Reading substitutions in a minibinder against an SRPBCC family protein

The target, an SRPBCC family protein from the Terrabacteria group: MVNYKISMDINKPINEVVSLYTNLGRMTEWEPGLKEIIETKGKLFNTGSEGVLVFHYQNQEMRMKTFVESNQLPKQITIIYEMMGTWNRCVNNFKQVNAITVWEMNVEFRFSKPTETPKEKFIEQTTSGMKLFKAFVEQN

The starting binder, 89 residues long: SRSEERRRRARRMIELIESMQEEMDEVVERVERGEEGDDDDDDSSSSSSSAVSPFPPPDFYLVLIFLWNLYWELKEMLEEEEEEEEEEE

Predicted structure:
């Protein structure tokens, strides 16, 4: 099990940040590799909804299951991701401070067998993904 | 043989993960330079696929988070099998 927390400021109001975070039609603009979003139960981002994110890279297709554990936006959304025996729970917290959104992600990973990947690698990858979303939002 | 095919698949997956990581690193670096107003790197490839959009073509950074666990397992598996092959039995 790997747990960590990352916080990042986005120079945009909370409603704009949250609107873009949940915009299915624009998700491929900041989540590279994502080709298709399949809604398998309910409507994505509603609490209890399920979906599949389909990624393509170099003739390889990868599918990631998603489950929205809780949607309490604009303040919080919790999404569970699952792929290849790895389970990931992301708690996204948003708080507006003046004209800026403070975004905090609490991340939990669980593995079908013990991981030897250093925790720093998970933190690094999550931070990179958050930087891409931040840049996407701030350039809108 | 099954062992050779398993090693071949492992090497291909490792190379795929490394390629995905390199693309992600380039994307993040370009985004960070854009904050300084450098949105065109003249010393880089002129056929950058991000020319139409400020964001790069699809990369797998979300998937990479999941694939890092597999990457290290494959690396260790290959190191163990190389040691077995180098031993004369």
């Amino acid at each position: 099990m790997v747990n960590y927390k990352i916080s990042m400021d986005i120079n945009k109001p909370i409603n704009e940040v949250v609107s873009l975070y949940t915009n299915l039609g624009r998700m491929t603009e900041w989540e590279p590799g994502l080709k298709e979003i399949i809604e398998t139960k309910g409507k994505l981002f509603n609490t209890g909804s399920e979906g599949v994110l389909v990624f393509h890279y170099q003739n390889q297709e990868m599918r990631m299951k998603t489950f929205v554990e809780s949607n309490q936006l604009p303040k919080q959304i919790t999404i569970i991701y699952e792929m290849m025996g790895t389970w990931n729970r992301c708690v996204n917290n948003f708080k507006q401070v003046n004209a800026i959104t403070v975004w905090e992600m609490n991340v939990e990973f669980r593995f079908s067998k013990p991981t030897e990947t250093p925790k720093e690698k998970f933190i690094e990858q999550t931070t990179s993904g958050m930087k891409l979303f931040k840049a996407f939002v701030e350039q809108n | 043989s099954r062992s050779e095919e398993r090693r071949r698949r492992a090497r291909r997956m490792i190379e795929l993960i490394e390629s995905m990581q390199e693309e992600m690193d380039e994307v993040v670096e370009r985004v960070e330079r854009g904050e300084e107003g450098d949105d065109d790197d003249d010393d880089s490839s002129s056929s950058s696929s991000s020319a139409v959009s400020p964001f790069p073509p699809p990369d797998f950074y979300l998937v990479l988070i999941f694939l890092w666990n597999l990457y290290w397992e494959l690396k260790e598996m290959l190191e163990e099998e190389e040691e077995e092959e180098e031993e004369e039995e």

The target's site includes a helix running through Lys121, Gln125 and Leu132, strands bearing Phe55, Tyr57, Met62, Met64, Tyr81, Met83 and Phe109, and loops around Pro32, Met84 and Thr115. The binder meets it with two helices and the loop between them. All structures and binding effects here are computed predictions, and none is a laboratory measurement.

Each design applies substitutions to the reference, the best binder so far, and is compared with it. The starting binder is the first reference.

Q: Label the V31I, D59M, F60L variant as gain, loss or neutral for predicted binding.

A: Neutral, so the reference stays. On the binder's first helix, Ile31 covers target Leu132 and Ala135 as Val31 did. In its loop, Met59 gives up target Pro32, and Leu60 only grazes the target's Gly33-to-Tyr57 patch where Phe60 rested. These loop contacts appear dispensable.

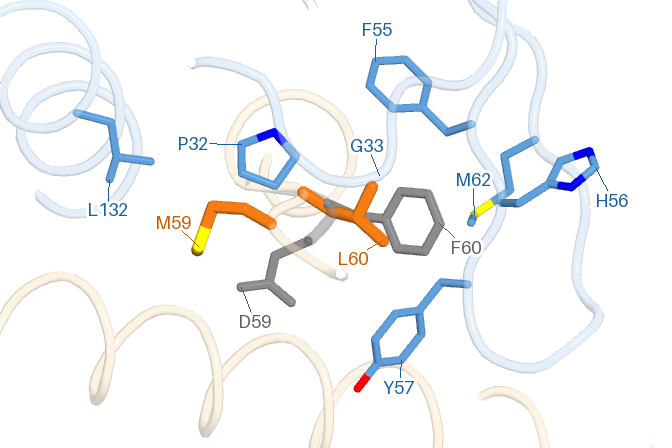
D59M and F60L near target Pro32, Phe55 and Tyr57, with old side chains gray, new ones orange and target residues blue. In every panel, a dashed line is a polar contact in that particular model; the text goes by what most predictions agree on, which may be fewer bonds.

Q: Weaker or stronger in the model: the binder with M20Q, D59L and L67E?

A: Weaker, with no reliable bound pose. In the reference, binder Met20 lies against target Tyr57, Asp59 against target Pro32, and Leu67, on the second helix, against target Met83 and Met84. Putting an amide and a charge on nonpolar surfaces may be the cost.

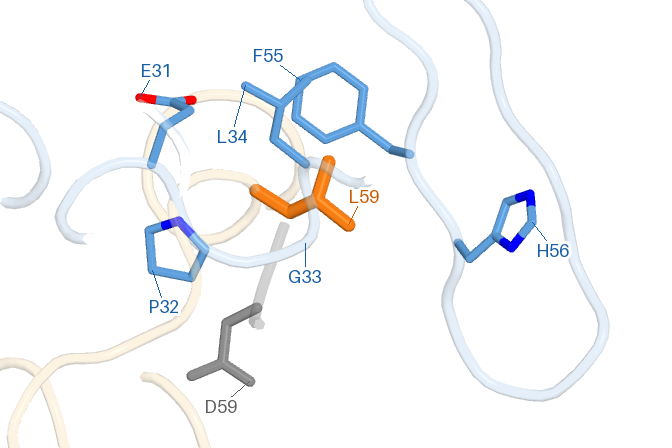
D59L, laid onto the earlier design's pose, near target Glu31, Pro32 and Gly33.

Q: If the E32R, F55H, F60W, L62F variant were made, would it be expected to lose grip on the target?

A: No, its predicted grip stays about the same, and the reference is retained. Binder Arg32 loses the salt bridge to target Lys131, and binder His55 loses its packing. Of the new aromatics, Trp60 holds only target Tyr57, while Phe62 trades target Phe55 for Tyr81. Fresh loop contacts elsewhere may offset the losses.

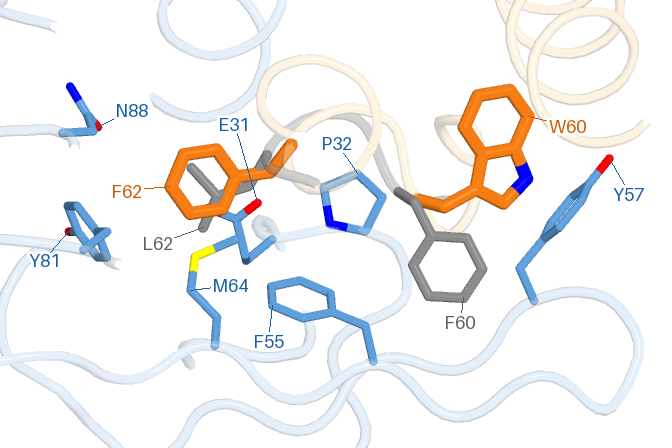
L62F and F60W among target Phe55, Tyr57, Met64 and Tyr81.

Q: Is the S19D, Q21D, S46A, Y61F variant a predicted gain, loss or neutral change?

A: A gain, and it becomes the reference. Binder Asp21 keeps Gln21's hydrogen bond to target Gln125 and adds a salt bridge with target Lys121. Binder Phe61, lacking a hydroxyl, drops the bond to target Glu31 but stays on Leu132. The binder's Asp19 retains only a backbone bond to target Tyr57, and its Ala46 makes no lasting contact. The new charge pair is a plausible contributor, though no substitution is isolated.

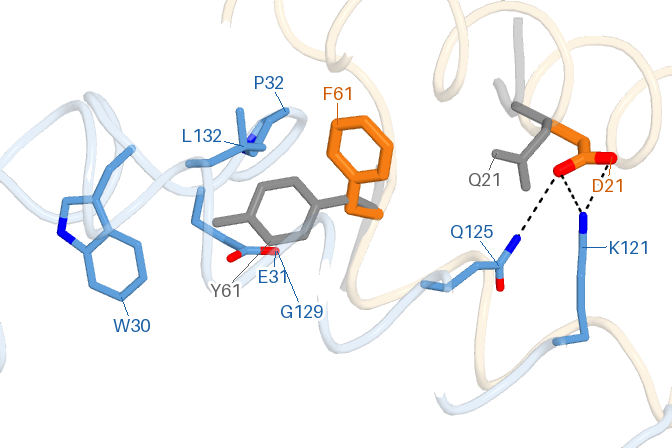
Y61F and Q21D with target Glu31, Lys121, Gln125 and Leu132.

Q: Is the binder with L62M and I65T predicted to be weaker or stronger?

A: Neither, so these substitutions are left behind. Binder Met62 keeps Leu62's contact with target Met64 and reaches Tyr81. Binder Thr65 meets target Phe109, Phe122 and Gln125 just as Ile65 did, suggesting that this spot tolerates some polarity.

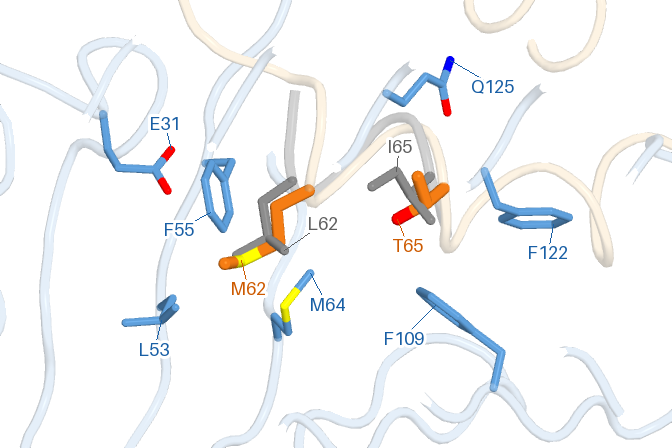
I65T and L62M near target Met64, Phe109, Phe122 and Gln125.

Q: Would the S50A, F60S, L64Q variant lose its modelled grip?

A: Yes, its predicted grip loosens greatly, and no dependable pose emerges. In the reference, binder Ser50 skims target Glu29, Phe60 rests on target Phe55 and Tyr57, and Leu64 on target Gln125. Two hydrophobic side chains go at once, but these modest contacts do not readily explain so large a drop.

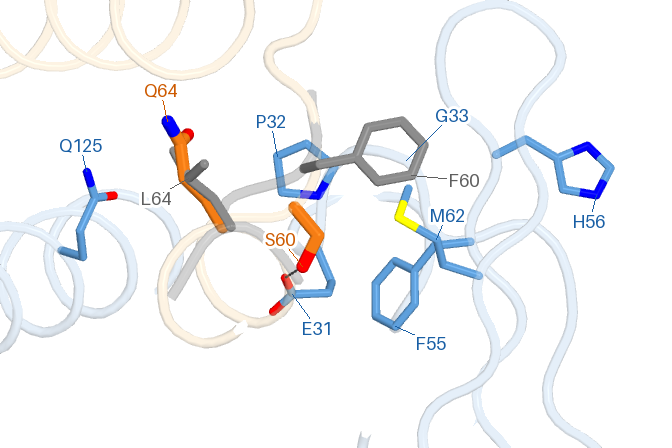
F60S and L64Q near target Pro32, Phe55 and Gln125.

Q: Label the D19L, M20V, V28N variant as gain, loss or neutral for predicted binding.

A: A large loss, without a trustworthy pose. Along the reference's first helix, Asp19 makes a backbone bond with target Tyr57, Met20 spans target Tyr57 and Met62, and Val28 touches target Ser128. Valine may be too short to replace methionine, and both valine and asparagine are poor helix formers.

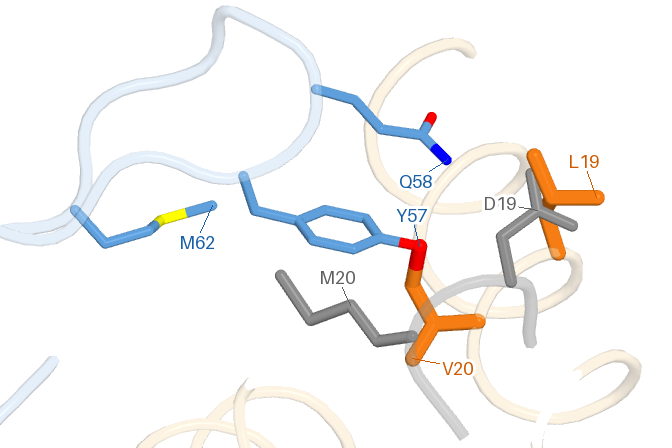
M20V and D19L beside target Tyr57, Gln58 and Met62.

Q: Weaker or stronger in the model: the binder with L64Y and F66H?

A: Much weaker, and its placement is uncertain. Binder Leu64 leans on target Gln125, whereas binder Phe66 fills a pocket lined by target Met64, Tyr81, Met83, Thr86, Asn88 and Phe109. Polar histidine probably suits this largely nonpolar pocket poorly, though the bulk of the new tyrosine could also matter.

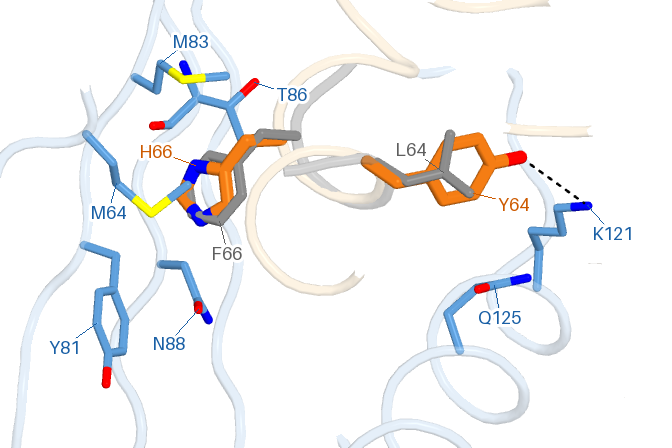
F66H and L64Y with target Met64, Tyr81, Met83 and Gln125.

Q: If the A51I, F66E variant were made, would it be expected to lose grip?

A: Yes, its predicted grip loosens sharply, leaving no convincing pose. Binder Ala51, in the loop, only brushes target Glu29. The likelier cause is binder Glu66, which would bury a charge in the pocket that Phe66 fills, next to target Met83 and Phe109.

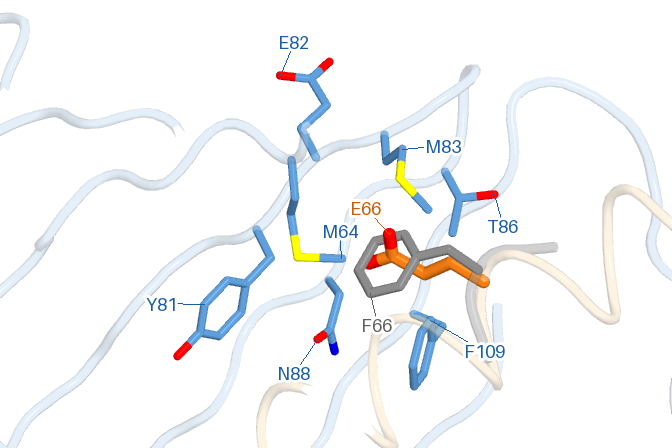
F66E among target Met64, Tyr81, Met83 and Phe109.

Q: Gain, loss or neutral: what is predicted for V28T, L70R and W72H together?

A: A large loss, with the complex poorly defined. In the reference, binder Val28 contacts target Ser128, Leu70 covers target Met84, and Trp72 hydrogen-bonds to target Thr117. Arginine puts a charge beside the methionine and histidine may not reach the threonine, but their shares cannot be separated.

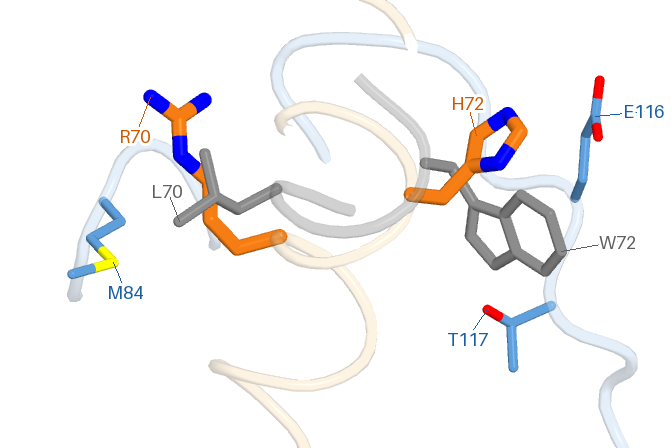
W72H and L70R near target Met84, Glu116 and Thr117.

Q: Is the binder with M20W, M24Y, S50I and L67N predicted to be weaker or stronger?

A: Far weaker, with no settled pose. The binder's Met24 and Ser50 have only glancing contacts, but its Met20 lies on target Tyr57 and Met62, and its Leu67 on target Met62 and Met83. The large rings may crowd the first helix's face, while asparagine removes a hydrophobic partner for those methionines.

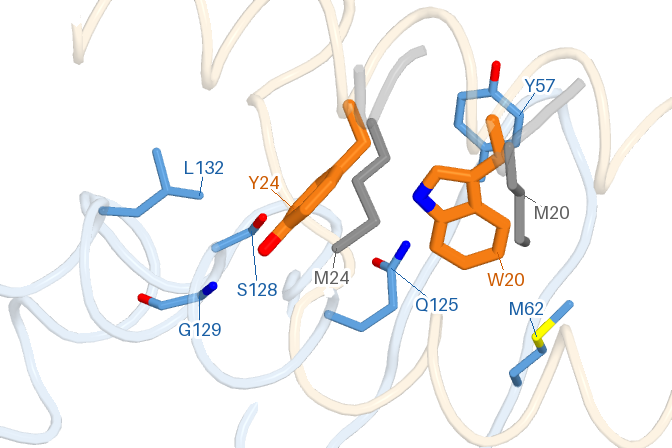
M24Y and M20W near target Tyr57, Met62, Gln125 and Ser128.

Q: Would the M13H, D21S, D25E, L70K variant lose its modelled grip?

A: Yes, its predicted grip is far looser, and its position is unresolved. Binder Ser21 cannot form Asp21's salt bridge with target Lys121, and binder Lys70 brings a charge where Leu70 covered target Met84. Either could hurt. D25E preserves a negative charge near target Glu124, and M13H alters only a faint contact with target Gln60.

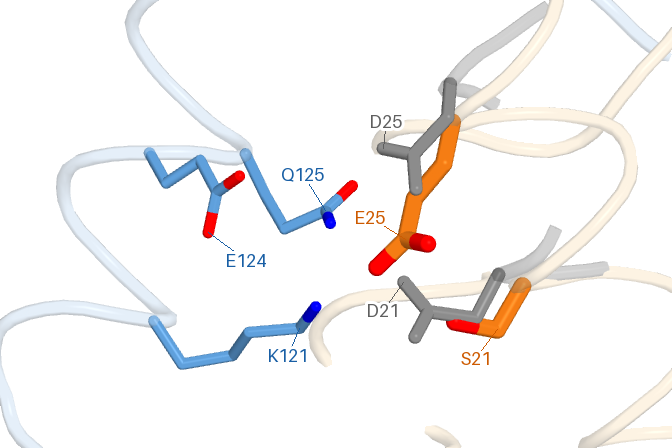
D21S and D25E facing target Lys121, Glu124 and Gln125.

Q: Label the D19N, E32W, P58F, V63Y variant as gain, loss or neutral for predicted binding.

A: A large loss, lacking a credible pose. Binder Val63 fits against target Phe55 and Met62, and binder Pro58 grazes target Pro32, so aromatics may be too big there. E32W also removes the salt bridge to target Lys131, although a previous design survives without it. Binder Asn19 could in principle keep the backbone bond to target Tyr57.

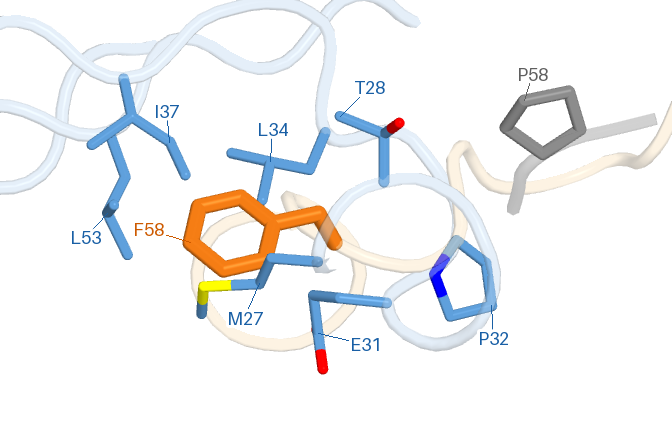
P58F, laid onto the earlier design's pose, near target Thr28, Glu31 and Pro32.

Q: Weaker or stronger in the model: the binder with M20V, F60T and F66K?

A: Much weaker, with no clear docking position. Binder Met20 and Phe60, both neighbors of target Tyr57, are shortened, and lysine replaces Phe66 in the pocket by target Met83. Alongside the glutamate result, this suggests that the pocket disfavors either charge.

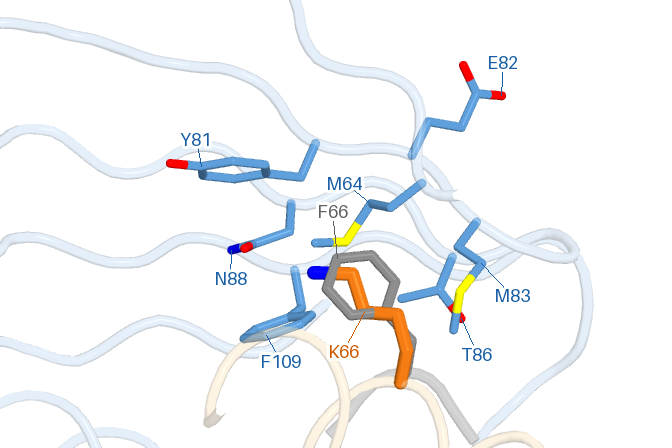
F66K among target Met64, Tyr81, Met83 and Phe109.

Q: If the F60S, I65Q variant were made, would it be expected to lose grip?

A: No, its predicted grip tightens, making it the new reference. Binder Gln65 keeps Ile65's packing on target Phe109, Phe122 and Gln125, and adds hydrogen bonds to target Thr126 and the Phe122 backbone. Its amide seems to reach polar groups that isoleucine cannot use. Binder Ser60 gives up most of Phe60's packing, so F60S need not be harmful, despite its earlier appearance in a large predicted loss.

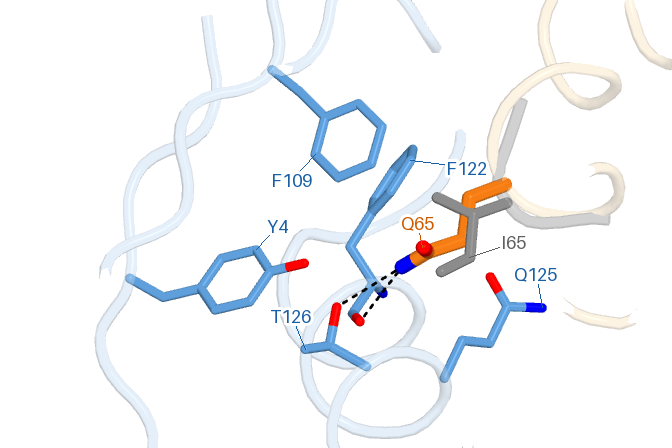
I65Q with target Tyr4, Phe109, Phe122, Gln125 and Thr126.

Q: Is the S3R, F55E, N69Q variant a predicted gain, loss or neutral change?

A: Neutral, and the reference is unchanged. Binder Arg3 and Glu55 have no stable target contact, and their predecessors had little or none. Binder Asn69 bonds to target Thr115 and the Lys113 backbone; the longer Gln69 keeps the latter and swaps Thr115 for Ser112 and the Met84 backbone. Either amide seems to serve.

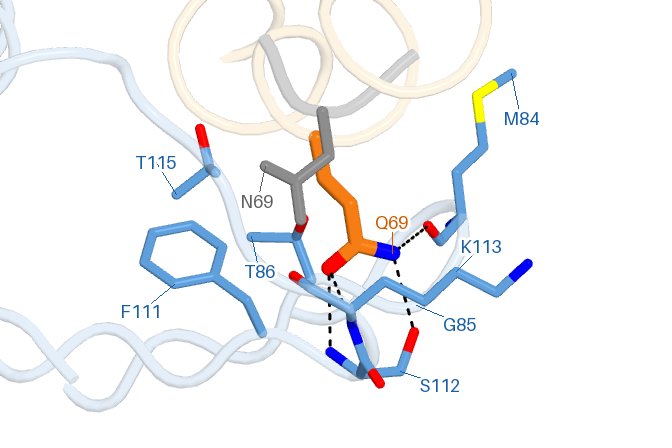
N69Q near target Met84, Ser112, Lys113 and Thr115.

Q: Is the binder with D19M and S60W predicted to be weaker or stronger?

A: Weaker. Binder Met19 loses Asp19's hydrogen bonds to target Tyr57 and Gln58, and binder Met20's backbone bond to that tyrosine also goes. Binder Trp60 gains packing on target Tyr57, apparently too little to compensate. Since Trp60 is tolerated in an earlier design, suspicion leans toward D19M.

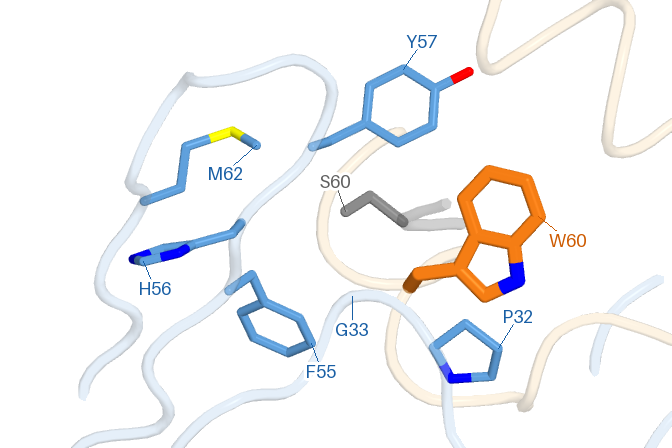
S60W near target Pro32, Phe55 and Tyr57.

Q: Would the P54F, L64Q, F66M variant lose its modelled grip?

A: No, its predicted grip tightens, and it becomes the reference. Binder Met66 keeps Phe66's pocket partners, including target Met64, Tyr81, Met83 and Phe109, and adds a backbone hydrogen bond to target Thr86. A flexible, nonpolar chain may fit well there. The binder's Gln64 eases away from target Gln125, and its Phe54 finds no regular partner. Elsewhere, binder Asp25 gains a salt bridge with target Lys121 while binder Asp19 loses its hydrogen bonds, so credit cannot go to one substitution.

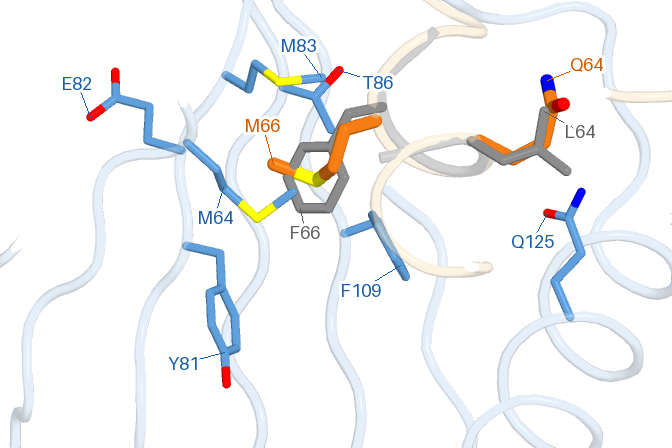
F66M and L64Q with target Met64, Tyr81, Met83, Thr86 and Gln125.

This last design is the best overall, with a confidently modelled interface and far better predicted binding than the start. It carries S19D, Q21D, S46A, P54F, F60S, Y61F, L64Q, I65Q and F66M.

Its sequence: SRSEERRRRARRMIELIEDMDEEMDEVVERVERGEEGDDDDDDSSASSSSAVSFFPPPDSFLVQQMLWNLYWELKEMLEEEEEEEEEEE

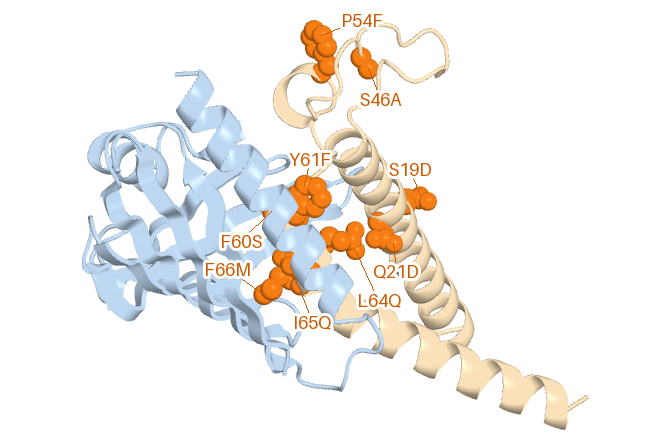
The whole final complex, with the target pale blue, the binder pale orange and side chains that differ from the start as orange spheres.

The predictions favor a second helix with a nonpolar core: methionine or phenylalanine at binder position 66 in the pocket by target Tyr81 and Met83, leucines at 67 and 70 over the target's methionines, and a compact Val63 against target Phe55. Binder Phe61 covers target Leu132, and position 62 accepts leucine, methionine or phenylalanine. Around that core, they favor binder Gln65 bonding to target Thr126, an amide at 69 for the target loop near Lys113, and Trp72 beside target Thr117. On the first helix, they favor Met20 against target Tyr57 and aspartates at 21 and 25 facing target Lys121. The binder's loop needs no aromatic at 55 or 60.

The predictions argue against polar or charged side chains at binder positions 66, 67 and 70, added bulk at 63, and replacing Asp19, Met20 or Val28. Because every design changes several residues together, these preferences remain inferences from groups of substitutions.